# Reshaping a minibinder against a Nocardia DUF4254 protein

A tryptophan sits among isoleucines and arginines on the helical surface of the target, a DUF4254 domain-containing protein from Nocardia. A 78-residue minibinder was modelled against this surface. All structures and outcomes here were computed, and none was tested experimentally.

Target sequence: MPEVEPSDVDIKGQLLRAPPDCWRLLWSAVDDLLAEQPSPWEIRTQNADGSLCMPYARYSDAVERVKQGLFQVNSRVRFDWPNWDGIRRYQGGRGLADAPVADVCRMLTAITHAERFHDGTIGRALDDGTFQTALLRLRRWYDDIADIHAEHIHAPPSQSWISRRISDLRTFQALRRD

Starting binder: SSEVEAALRYIRKLMAIAEIRINSSSDPEEVRQDLANLKELIDLMREFAAENGREVPTITVYVRRDGGRTTVRVEISN

Co-folded model of the target and the binder:
């Protein structure tokens, strides 16, 4: 039996369970993507020998690293993306910069999954700014918690990192008492 | 005093993260640990505010258990 679709809090929870190093790698890829000149993608119709081939989308290394990074930070949402109302609501990036982060994850999931069925879907989202807007909105959400989540954590057992922050606060408290 | 304000904001962020983790978890051990963490953070916030001459907030935690799932909501009032 398929699971119930995740709620917004479920999506935020899965994002928070991704290791800080995964987030660091994602932002490195996003920085490279945003700095790219010329276009990060093209439709190819020719093989290296000049013969024609079926059209396919080719993406830059930065785009491919962003796709991998999005998977590694647990941003993928299991939901009925082809029938999701948000595709129309956020068309062309409209309203996406102010959207809940859960909808940003839904949109990124829809774009990257649709690529498997329609070559160039990511590329068109790059051309109209939708993909970049979603990535930057996700980054803004992460930046609000980065001082807690990313700060100096080596990959500890997943259940202990909040406890380590509490221990650090207890140490800070003790030093102030002196 | 900016260090005190920064520490209190940091504690609030940790409480919000613990709340999200509890509300998004299907693992009873994770929930138990994060509830303990939330309790410790509440104690820290009260102690830190009191020790640094700040108004000690009233902190209320609403816990619901429904079908084996635990959800919490934390209210902080001055």
């Amino acid at each position: 039996m398929p699971e119930v679709e995740p709620s917004d809090v479920d999506i935020k929870g899965q994002l928070l369970r991704a290791p800080p190093d995964c987030w660091r790698l994602l932002w490195s890829a996003v920085d490279d993507l945003l700095a790219e000149q010329p276009s990060p993608w093209e439709i190819r119709t020719q093989n290296a020998d000049g013969s024609l081939c079926m059209p396919y989308a080719r993406y830059s290394d930065a785009v491919e690293r962003v796709k991998q990074g999005l998977f590694q930070v647990n941003s993928r949402v299991r939901f009925d993306w082809p029938n999701w109302d948000g595709i129309r609501r956020y068309q062309g990036g409209r309203g996406l910069a102010d959207a809940p982060v859960a909808d940003v994850c839904r949109m990124l999931t829809a774009i990257t999954h649709a690529e498997r069925f329609h070559d160039g879907t990511i590329g068109r989202a790059l051309d109209d700014g939708t993909f970049q807007t979603a990535l930057l909105r996700l980054r803004r959400w992460y930046d609000d918690i980065a001082d807690i989540h990313a700060e100096h954590i080596h990959a500890p057992p997943s259940q202990s990192w909040i406890s380590r922050r509490i221990s650090d606060l207890r140490t800070f408290q003790a030093l102030r008492r002196d | 005093s900016s260090e005190v304000e920064a520490a209190l904001r940091y504690i609030r962020k940790l409480m919000a993260i613990a709340e999200i983790r509890i509300n998004s978890s299907s693992d009873p051990e994770e929930v138990r640990q994060d509830l303990a963490n939330l309790k410790e953070l509440i104690d820290l916030m009260r102690e830190f505010a009191a020790e640094n001459g700040r108004e000690v907030p009233t902190i209320t935690v609403y816990v619901r258990r429904d079908g084996g799932r635990t959800t919490v909501r934390v209210e902080i009032s001055n």

Each mutant was made from, and compared with, the template, the best design up to that point. Residues numbered above 78 are the target's, and the rest are the binder's unless stated otherwise.

## p.Ile20Val/p.Glu51Tyr

The p.Ile20Val/p.Glu51Tyr mutant was predicted to bind far less strongly than the template. In the first helix, Ile20 had rested against target Lys12 and Leu16, while Glu51 in the second formed a salt bridge with Arg177. Valine is shorter and tyrosine uncharged, but no reliable complex emerged to show which mattered.

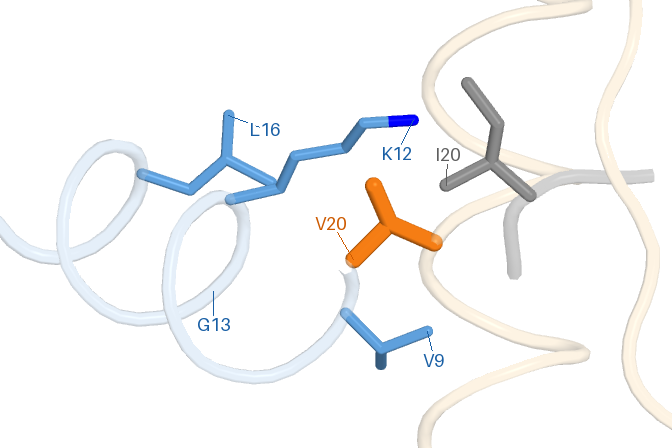
Close-up of p.Ile20Val with target Val9, Lys12, Gly13 and Leu16, showing the old side chain in gray, the new in orange and the target's residues in blue. Only one of the repeated predictions is pictured each time, with dashes for its possible hydrogen bonds; the text follows the consensus of the predictions, so the two can differ.

## p.Leu14Met/p.Asn23Phe

For p.Leu14Met/p.Asn23Phe, the model reported severely impaired binding. Both positions lay in the first helix, Leu14 against Ile148 and Arg165, and Asn23 against target Val9. Longer or bulkier side chains may have fitted poorly, though the mutant could not be placed with confidence.

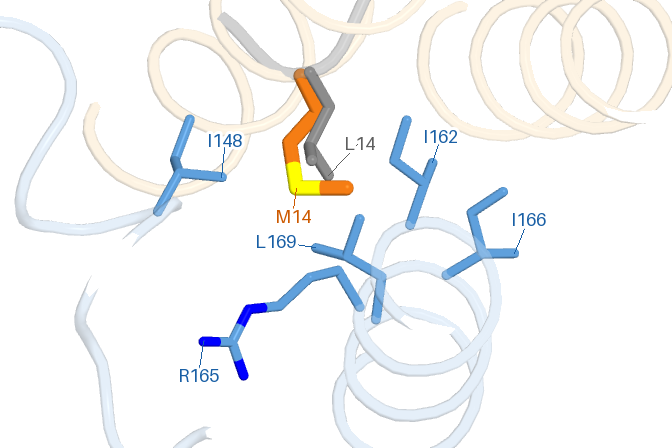
The p.Leu14Met swap, overlaid on the template's pose, with Ile148, Arg165 and Leu169.

## p.Arg21Met/p.Asn37Asp

Adding p.Arg21Met/p.Asn37Asp was expected to tighten binding. Arg21 had touched Ile162 but lay near the like charge of target Arg17. Neutral Met21 packed against target Leu16 and Arg17 and kept the backbone hydrogen bond to the latter, plausibly relieving repulsion. In the second helix, Asp37 preserved asparagine's hydrogen bond to Ser163 and its contacts with Ile162 and Ile166. Both swaps entered the template.

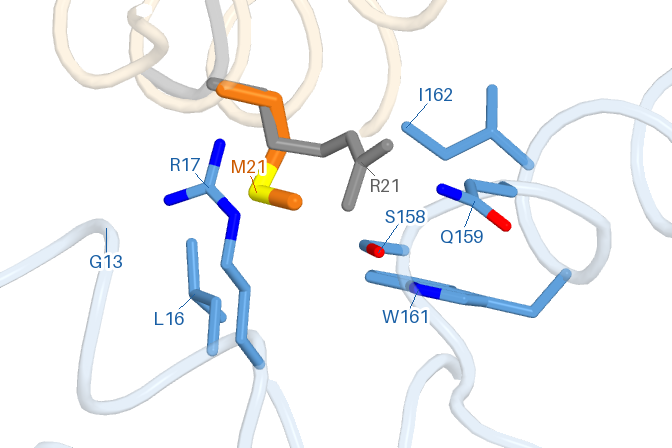
The p.Arg21Met swap with target Leu16, Arg17 and Ile162.

## p.Met21Leu/p.Asp37Met

The computed verdict on p.Met21Leu/p.Asp37Met was much worse binding. Leu21 left target Leu16 and Arg17 and only grazed the stretch around Gln159. Met37 still met Ile162 and Ile166 but gave up the Ser163 hydrogen bond, suggesting that greasy contact could not replace a polar anchor. Ile17 also lost Trp161.

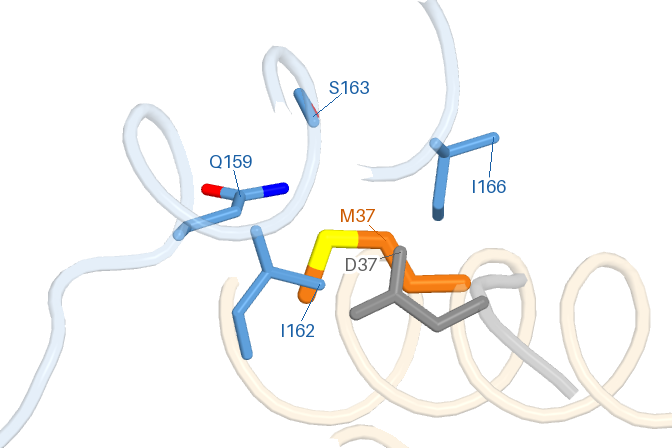
The p.Asp37Met swap with Gln159, Ile162, Ser163 and Ile166.

## p.Ile17Ala/p.Met21Arg

Applying p.Ile17Ala/p.Met21Arg yielded a far looser binder in the prediction. Ile17, in the first helix, had lain against Ile145, Ile148 and Trp161, whereas alanine merely brushed Ile162, probably leaving that hydrophobic patch unfilled. The restored Arg21 made none of methionine's contacts, and two binder residues lost target Val9.

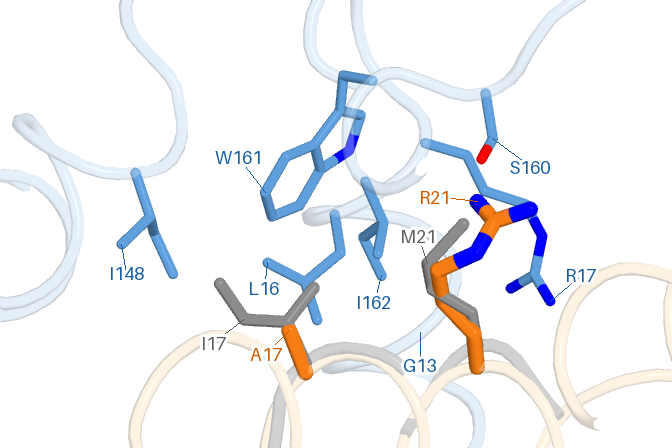
The p.Met21Arg/p.Ile17Ala swaps with target Leu16, Arg17, Ile148, Trp161 and Ile162.

## p.Lys13Leu/p.Asp34Glu/p.Glu47Pro

The p.Lys13Leu/p.Asp34Glu/p.Glu47Pro mutant looked like a long step backward in the model, with no dependable pose. Lys13 had paired with Asp147, and Glu47 with Arg170 and Arg177, while Asp34 had no lasting contact. The swaps removed those salt-bridging charges, and proline may also have distorted the second helix.

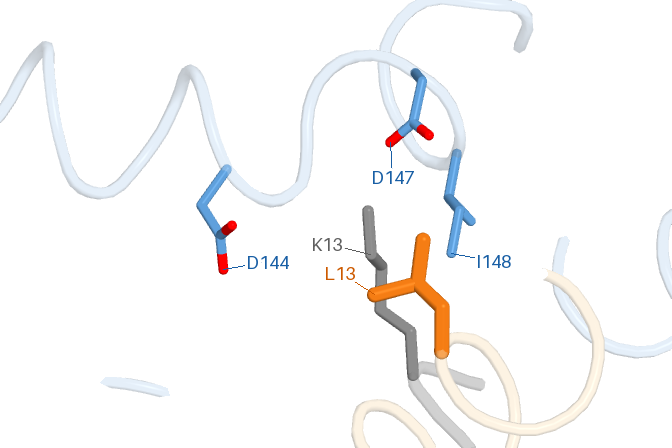
The p.Lys13Leu swap, overlaid on the template's pose, with Asp144, Asp147 and Ile148.

## p.Ile17Phe/p.Ala18Leu/p.Ser24Thr

The p.Ile17Phe/p.Ala18Leu/p.Ser24Thr mutant was predicted to bind more strongly than the template. Phe17 kept isoleucine's three partners and added target Leu16, His152 and Ile162. Leu18 settled against Ile162, which alanine had scarcely reached. Fuller hydrophobic packing probably outweighed the lost hydrogen bonds from positions 21 and 24 to target Arg17. All three swaps were carried forward.

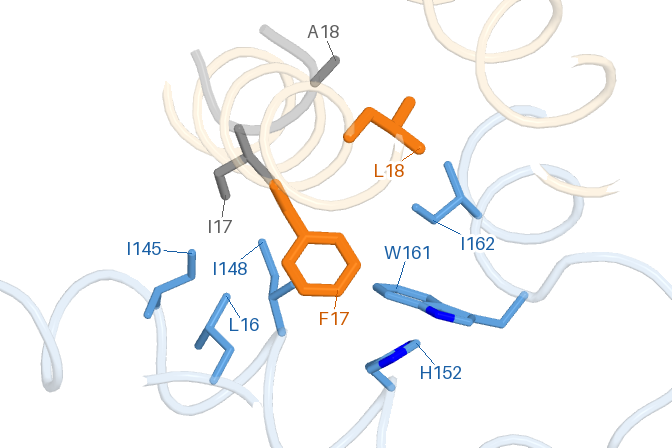
The p.Ile17Phe/p.Ala18Leu swaps with target Leu16, Ile145, Ile148, His152, Trp161 and Ile162.

## p.Gln33Asn/p.Glu40Tyr/p.Arg69Asn

For p.Gln33Asn/p.Glu40Tyr/p.Arg69Asn, modelled binding was heavily impaired. The shorter Asn33 missed glutamine's hydrogen bond to Ser163. Tyr40 lay against Ile166 and Arg170 but could not reproduce glutamate's salt bridge to that arginine. On the second strand, Asn69 dropped the salt bridge to target Asp10. Any of these polar losses could have contributed.

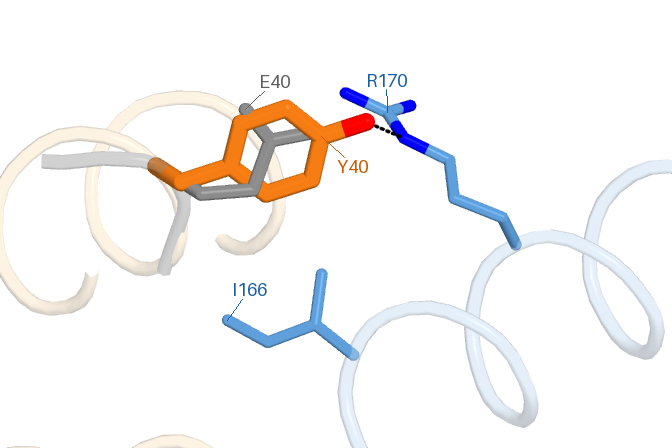
The p.Glu40Tyr swap with Ile166 and Arg170.

## p.Lys13Glu/p.Phe17Trp

Adding p.Lys13Glu/p.Phe17Trp was expected to weaken binding greatly, and no trustworthy complex was found. Lys13 had hydrogen-bonded to the Asp144 backbone, so glutamate would bring a negative charge to an acidic edge. Tryptophan may also have been too large for the patch that Phe17 occupied.

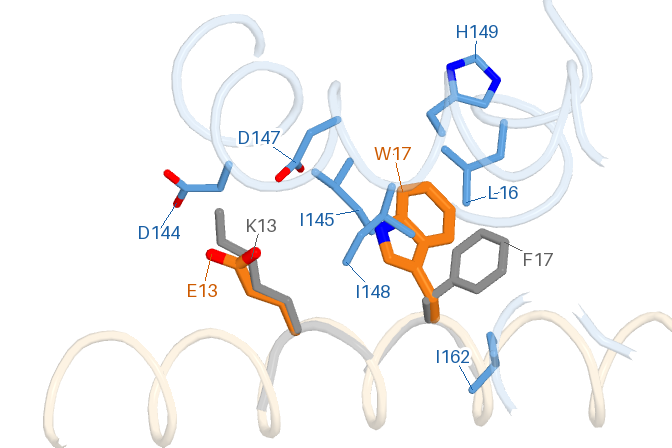
The p.Phe17Trp/p.Lys13Glu swaps, overlaid on the template's pose, with Asp144, Ile145, Asp147 and Ile148.

## p.Asn23Ser/p.Phe48Met

The computed verdict on p.Asn23Ser/p.Phe48Met was improved binding. Ser23 touched target Val9, as asparagine had. In the second helix, Met48 retained phenylalanine's contact with Phe172 but not with Gln173, and Glu3 newly reached Phe172. Flexible methionine may have let this end settle, although such small changes hardly explained the gain. The template took both swaps.

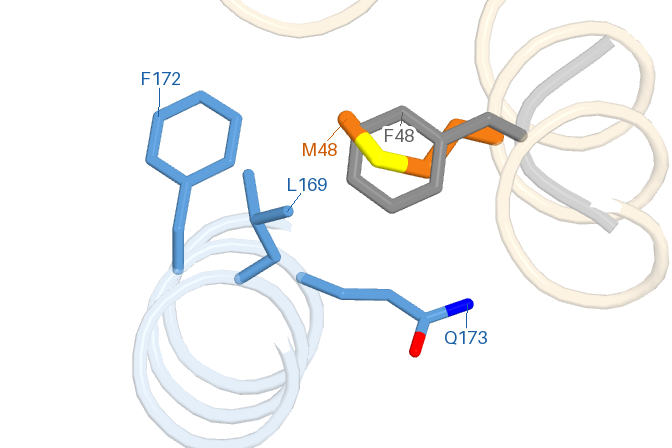
The p.Phe48Met swap with Leu169, Phe172 and Gln173.

## p.Ala7Val/p.Lys13Asp/p.Glu51Phe

Applying p.Ala7Val/p.Lys13Asp/p.Glu51Phe gave a much looser predicted complex. Val7 met Phe172 just as alanine had, but Asp13 forfeited the Asp147 salt bridge. Phe51 leaned on Arg176 and Arg177 in place of glutamate's bonds to Gln173 and Arg177, and nearby Glu47 lost those two partners as well. Broken charge pairing was the likely cost.

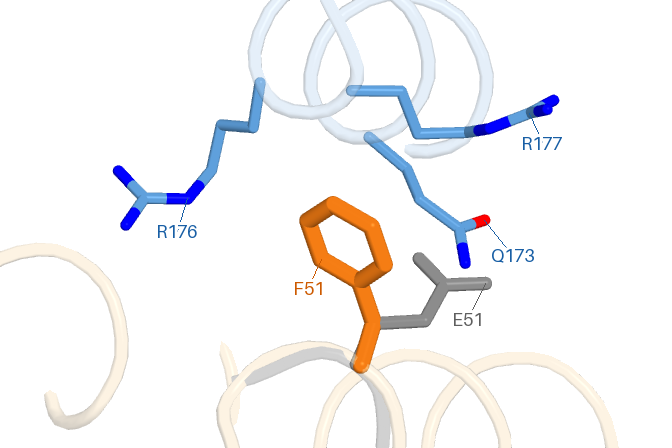
The p.Glu51Phe swap with Gln173, Arg176 and Arg177.

## p.Ala7Lys/p.Glu51Asp

The p.Ala7Lys/p.Glu51Asp mutant looked like a wash in the model. Lys7, early in the first helix, kept Phe172 and added Leu169, presumably through its long carbon chain. Asp51 lost the Gln173 hydrogen bond but held the Arg177 salt bridge. The template stayed unchanged.

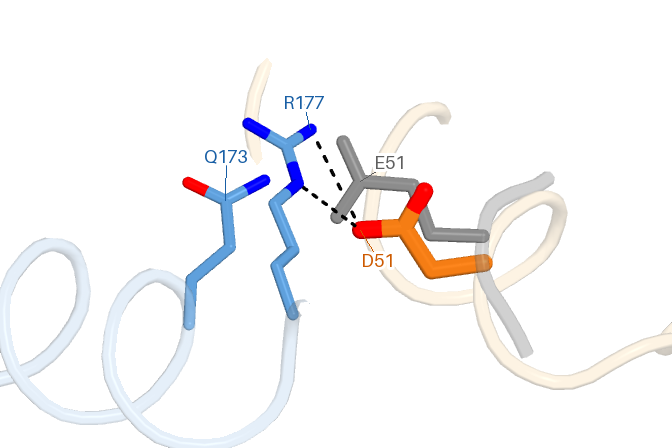
The p.Glu51Asp swap with Gln173 and Arg177.

## p.Leu18Gln/p.Glu47Asp

The p.Leu18Gln/p.Glu47Asp mutant was predicted to bind far more weakly, and its placement was uncertain. Glutamine put a polar group where leucine had covered Ile162. Aspartate kept the charge of Glu47 but may have been too short to link Arg170, Gln173 and Arg177.

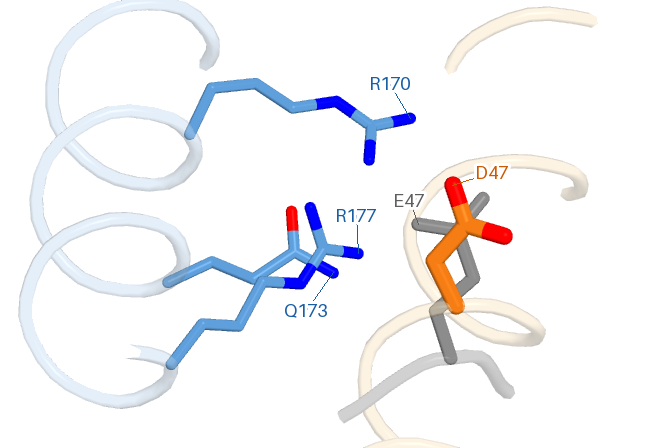
The p.Glu47Asp swap, overlaid on the template's pose, with Arg170, Gln173 and Arg177.

## p.Leu18Lys/p.Arg69Trp

For p.Leu18Lys/p.Arg69Trp, the model reported sharply impaired binding. Lys18 still touched Ile162, but brought a charge to that hydrophobic surface, and Gln33 and Asp37 both lost their hydrogen bonds to Ser163. Trp69 found no steady partner to replace arginine's salt bridge with target Asp10.

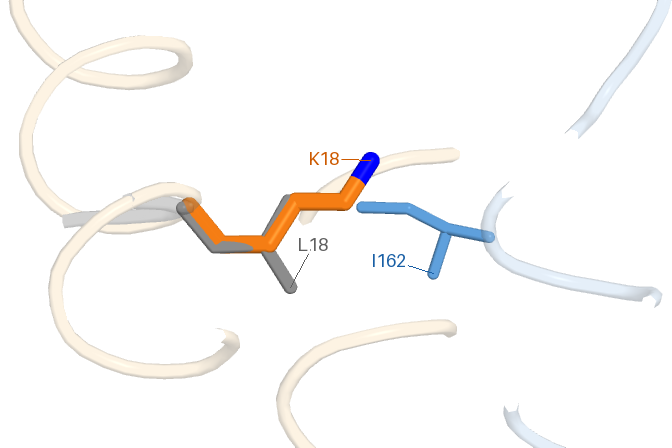
The p.Leu18Lys swap with Ile162.

## p.Leu41Met/p.Leu44Glu/p.Arg69Gln

Adding p.Leu41Met/p.Leu44Glu/p.Arg69Gln was expected to make binding much weaker. In the second helix, Met41 added Ile162 to leucine's contact with Ile166, and Glu44 gained a salt bridge to Arg170 but left Leu169. Gln69 lost target Asp10, and Glu3, Val4 and Ala7 lost their packing on Phe172 or Arg176. The new contacts apparently could not compensate.

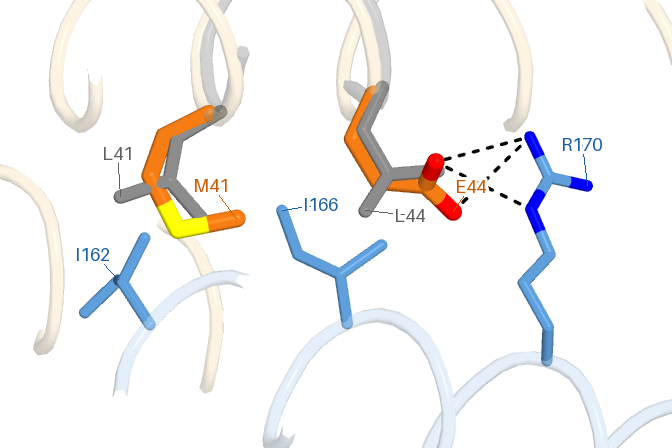
The p.Leu44Glu/p.Leu41Met swaps with Ile162, Ile166 and Arg170, the old binder overlaid on the new pose.

## p.Glu19Ser/p.Leu44Phe/p.Glu51Asp

The computed verdict on p.Glu19Ser/p.Leu44Phe/p.Glu51Asp was far worse binding. Ser19 gave up only a faint contact with target Val9, and Asp51 behaved as it had in the earlier, neutral mutant. Phe44 kept Leu169 and Arg170 and added Gln173, while Tyr10 lost Leu169. Crowding by the ring was a possible cause.

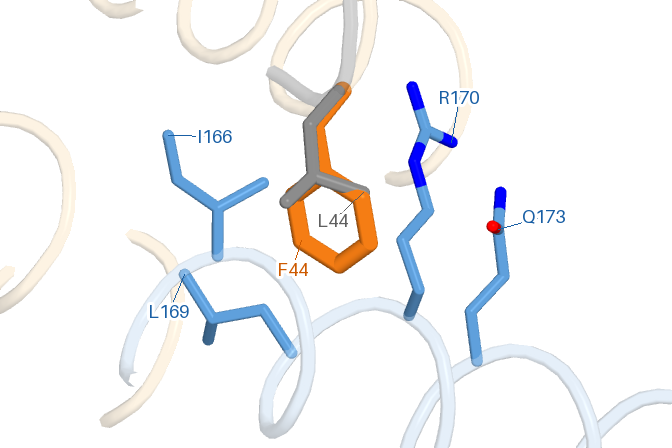
The p.Leu44Phe swap with Leu169, Arg170 and Gln173.

## p.Ser23Asn/p.Leu41Lys

Applying p.Ser23Asn/p.Leu41Lys yielded a far looser predicted binder, without a credible pose. Asparagine had already been accommodated beside target Val9 in earlier templates. Suspicion therefore fell more on Lys41, which placed a charge where leucine had packed against Ile166.

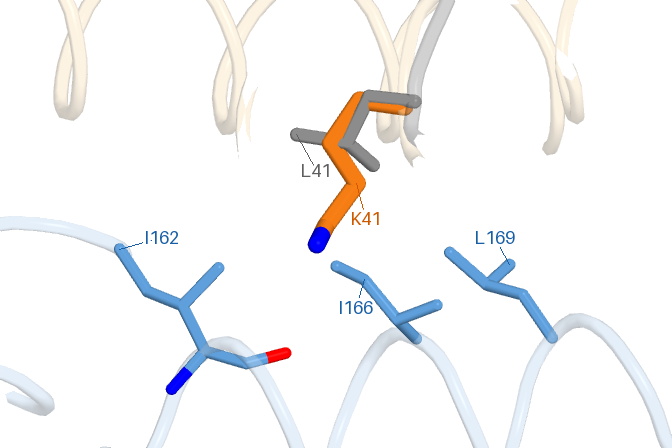
The p.Leu41Lys swap, overlaid on the template's pose, with Ile162, Ile166 and Leu169.

## p.Tyr10Ile/p.Asp37Gly

The p.Tyr10Ile/p.Asp37Gly mutant looked like a step backward in the model. Tyr10, in the first helix, had spanned Ile148, Arg165 and Leu169 and hydrogen-bonded to Glu151, but isoleucine only skimmed Arg165 and Leu169. Gly37 surrendered aspartate's hydrogen bonds to Ser160 and Ser163, and Phe17 lost Ile145 and Ile162. Both smaller residues seemed to leave the interface underfilled.

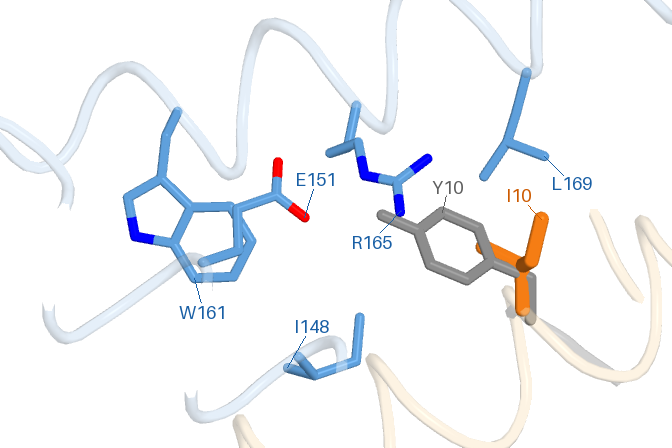
The p.Tyr10Ile swap with Ile148, Glu151, Arg165 and Leu169.

## What the target wanted

The best design carried p.Ile17Phe/p.Ala18Leu/p.Arg21Met/p.Asn23Ser/p.Ser24Thr/p.Asn37Asp/p.Phe48Met. It was predicted to bind far better than the starting binder, with a confidently modelled interface.

Final binder: SSEVEAALRYIRKLMAFLEIMISTSSDPEEVRQDLADLKELIDLMREMAAENGREVPTITVYVRRDGGRTTVRVEISN

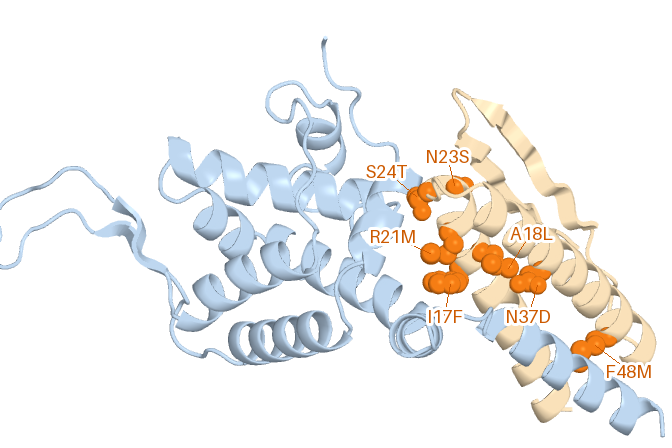
The whole final complex, with the target in pale blue, the binder in pale orange and side chains that differ from the start as orange spheres.

Because swaps always came in groups, single-position preferences remained inferences. The predictions favored a closely fitted hydrophobic center: Phe17 against Ile145, Ile148 and Trp161, with Tyr10 and Leu14 alongside, and leucines at 18, 41 and 44 covering Ile162, Ile166 and Leu169. Methionine suited positions 21 and 48.

Around that center, they favored complementary polar groups. Lys13 faced Asp147, Arg69 faced target Asp10, and Gln33 and Asp37 bonded to Ser163. Acids at 3, 40, 47 and 51 met Arg170, Arg176 and Arg177.

The predictions counselled against charges at 18, 41 or 44, acids at 13, and giving up salt bridges for aromatic rings. Extra bulk was no general remedy, since mutants with tryptophan at 17 or phenylalanine at 44 fared far worse.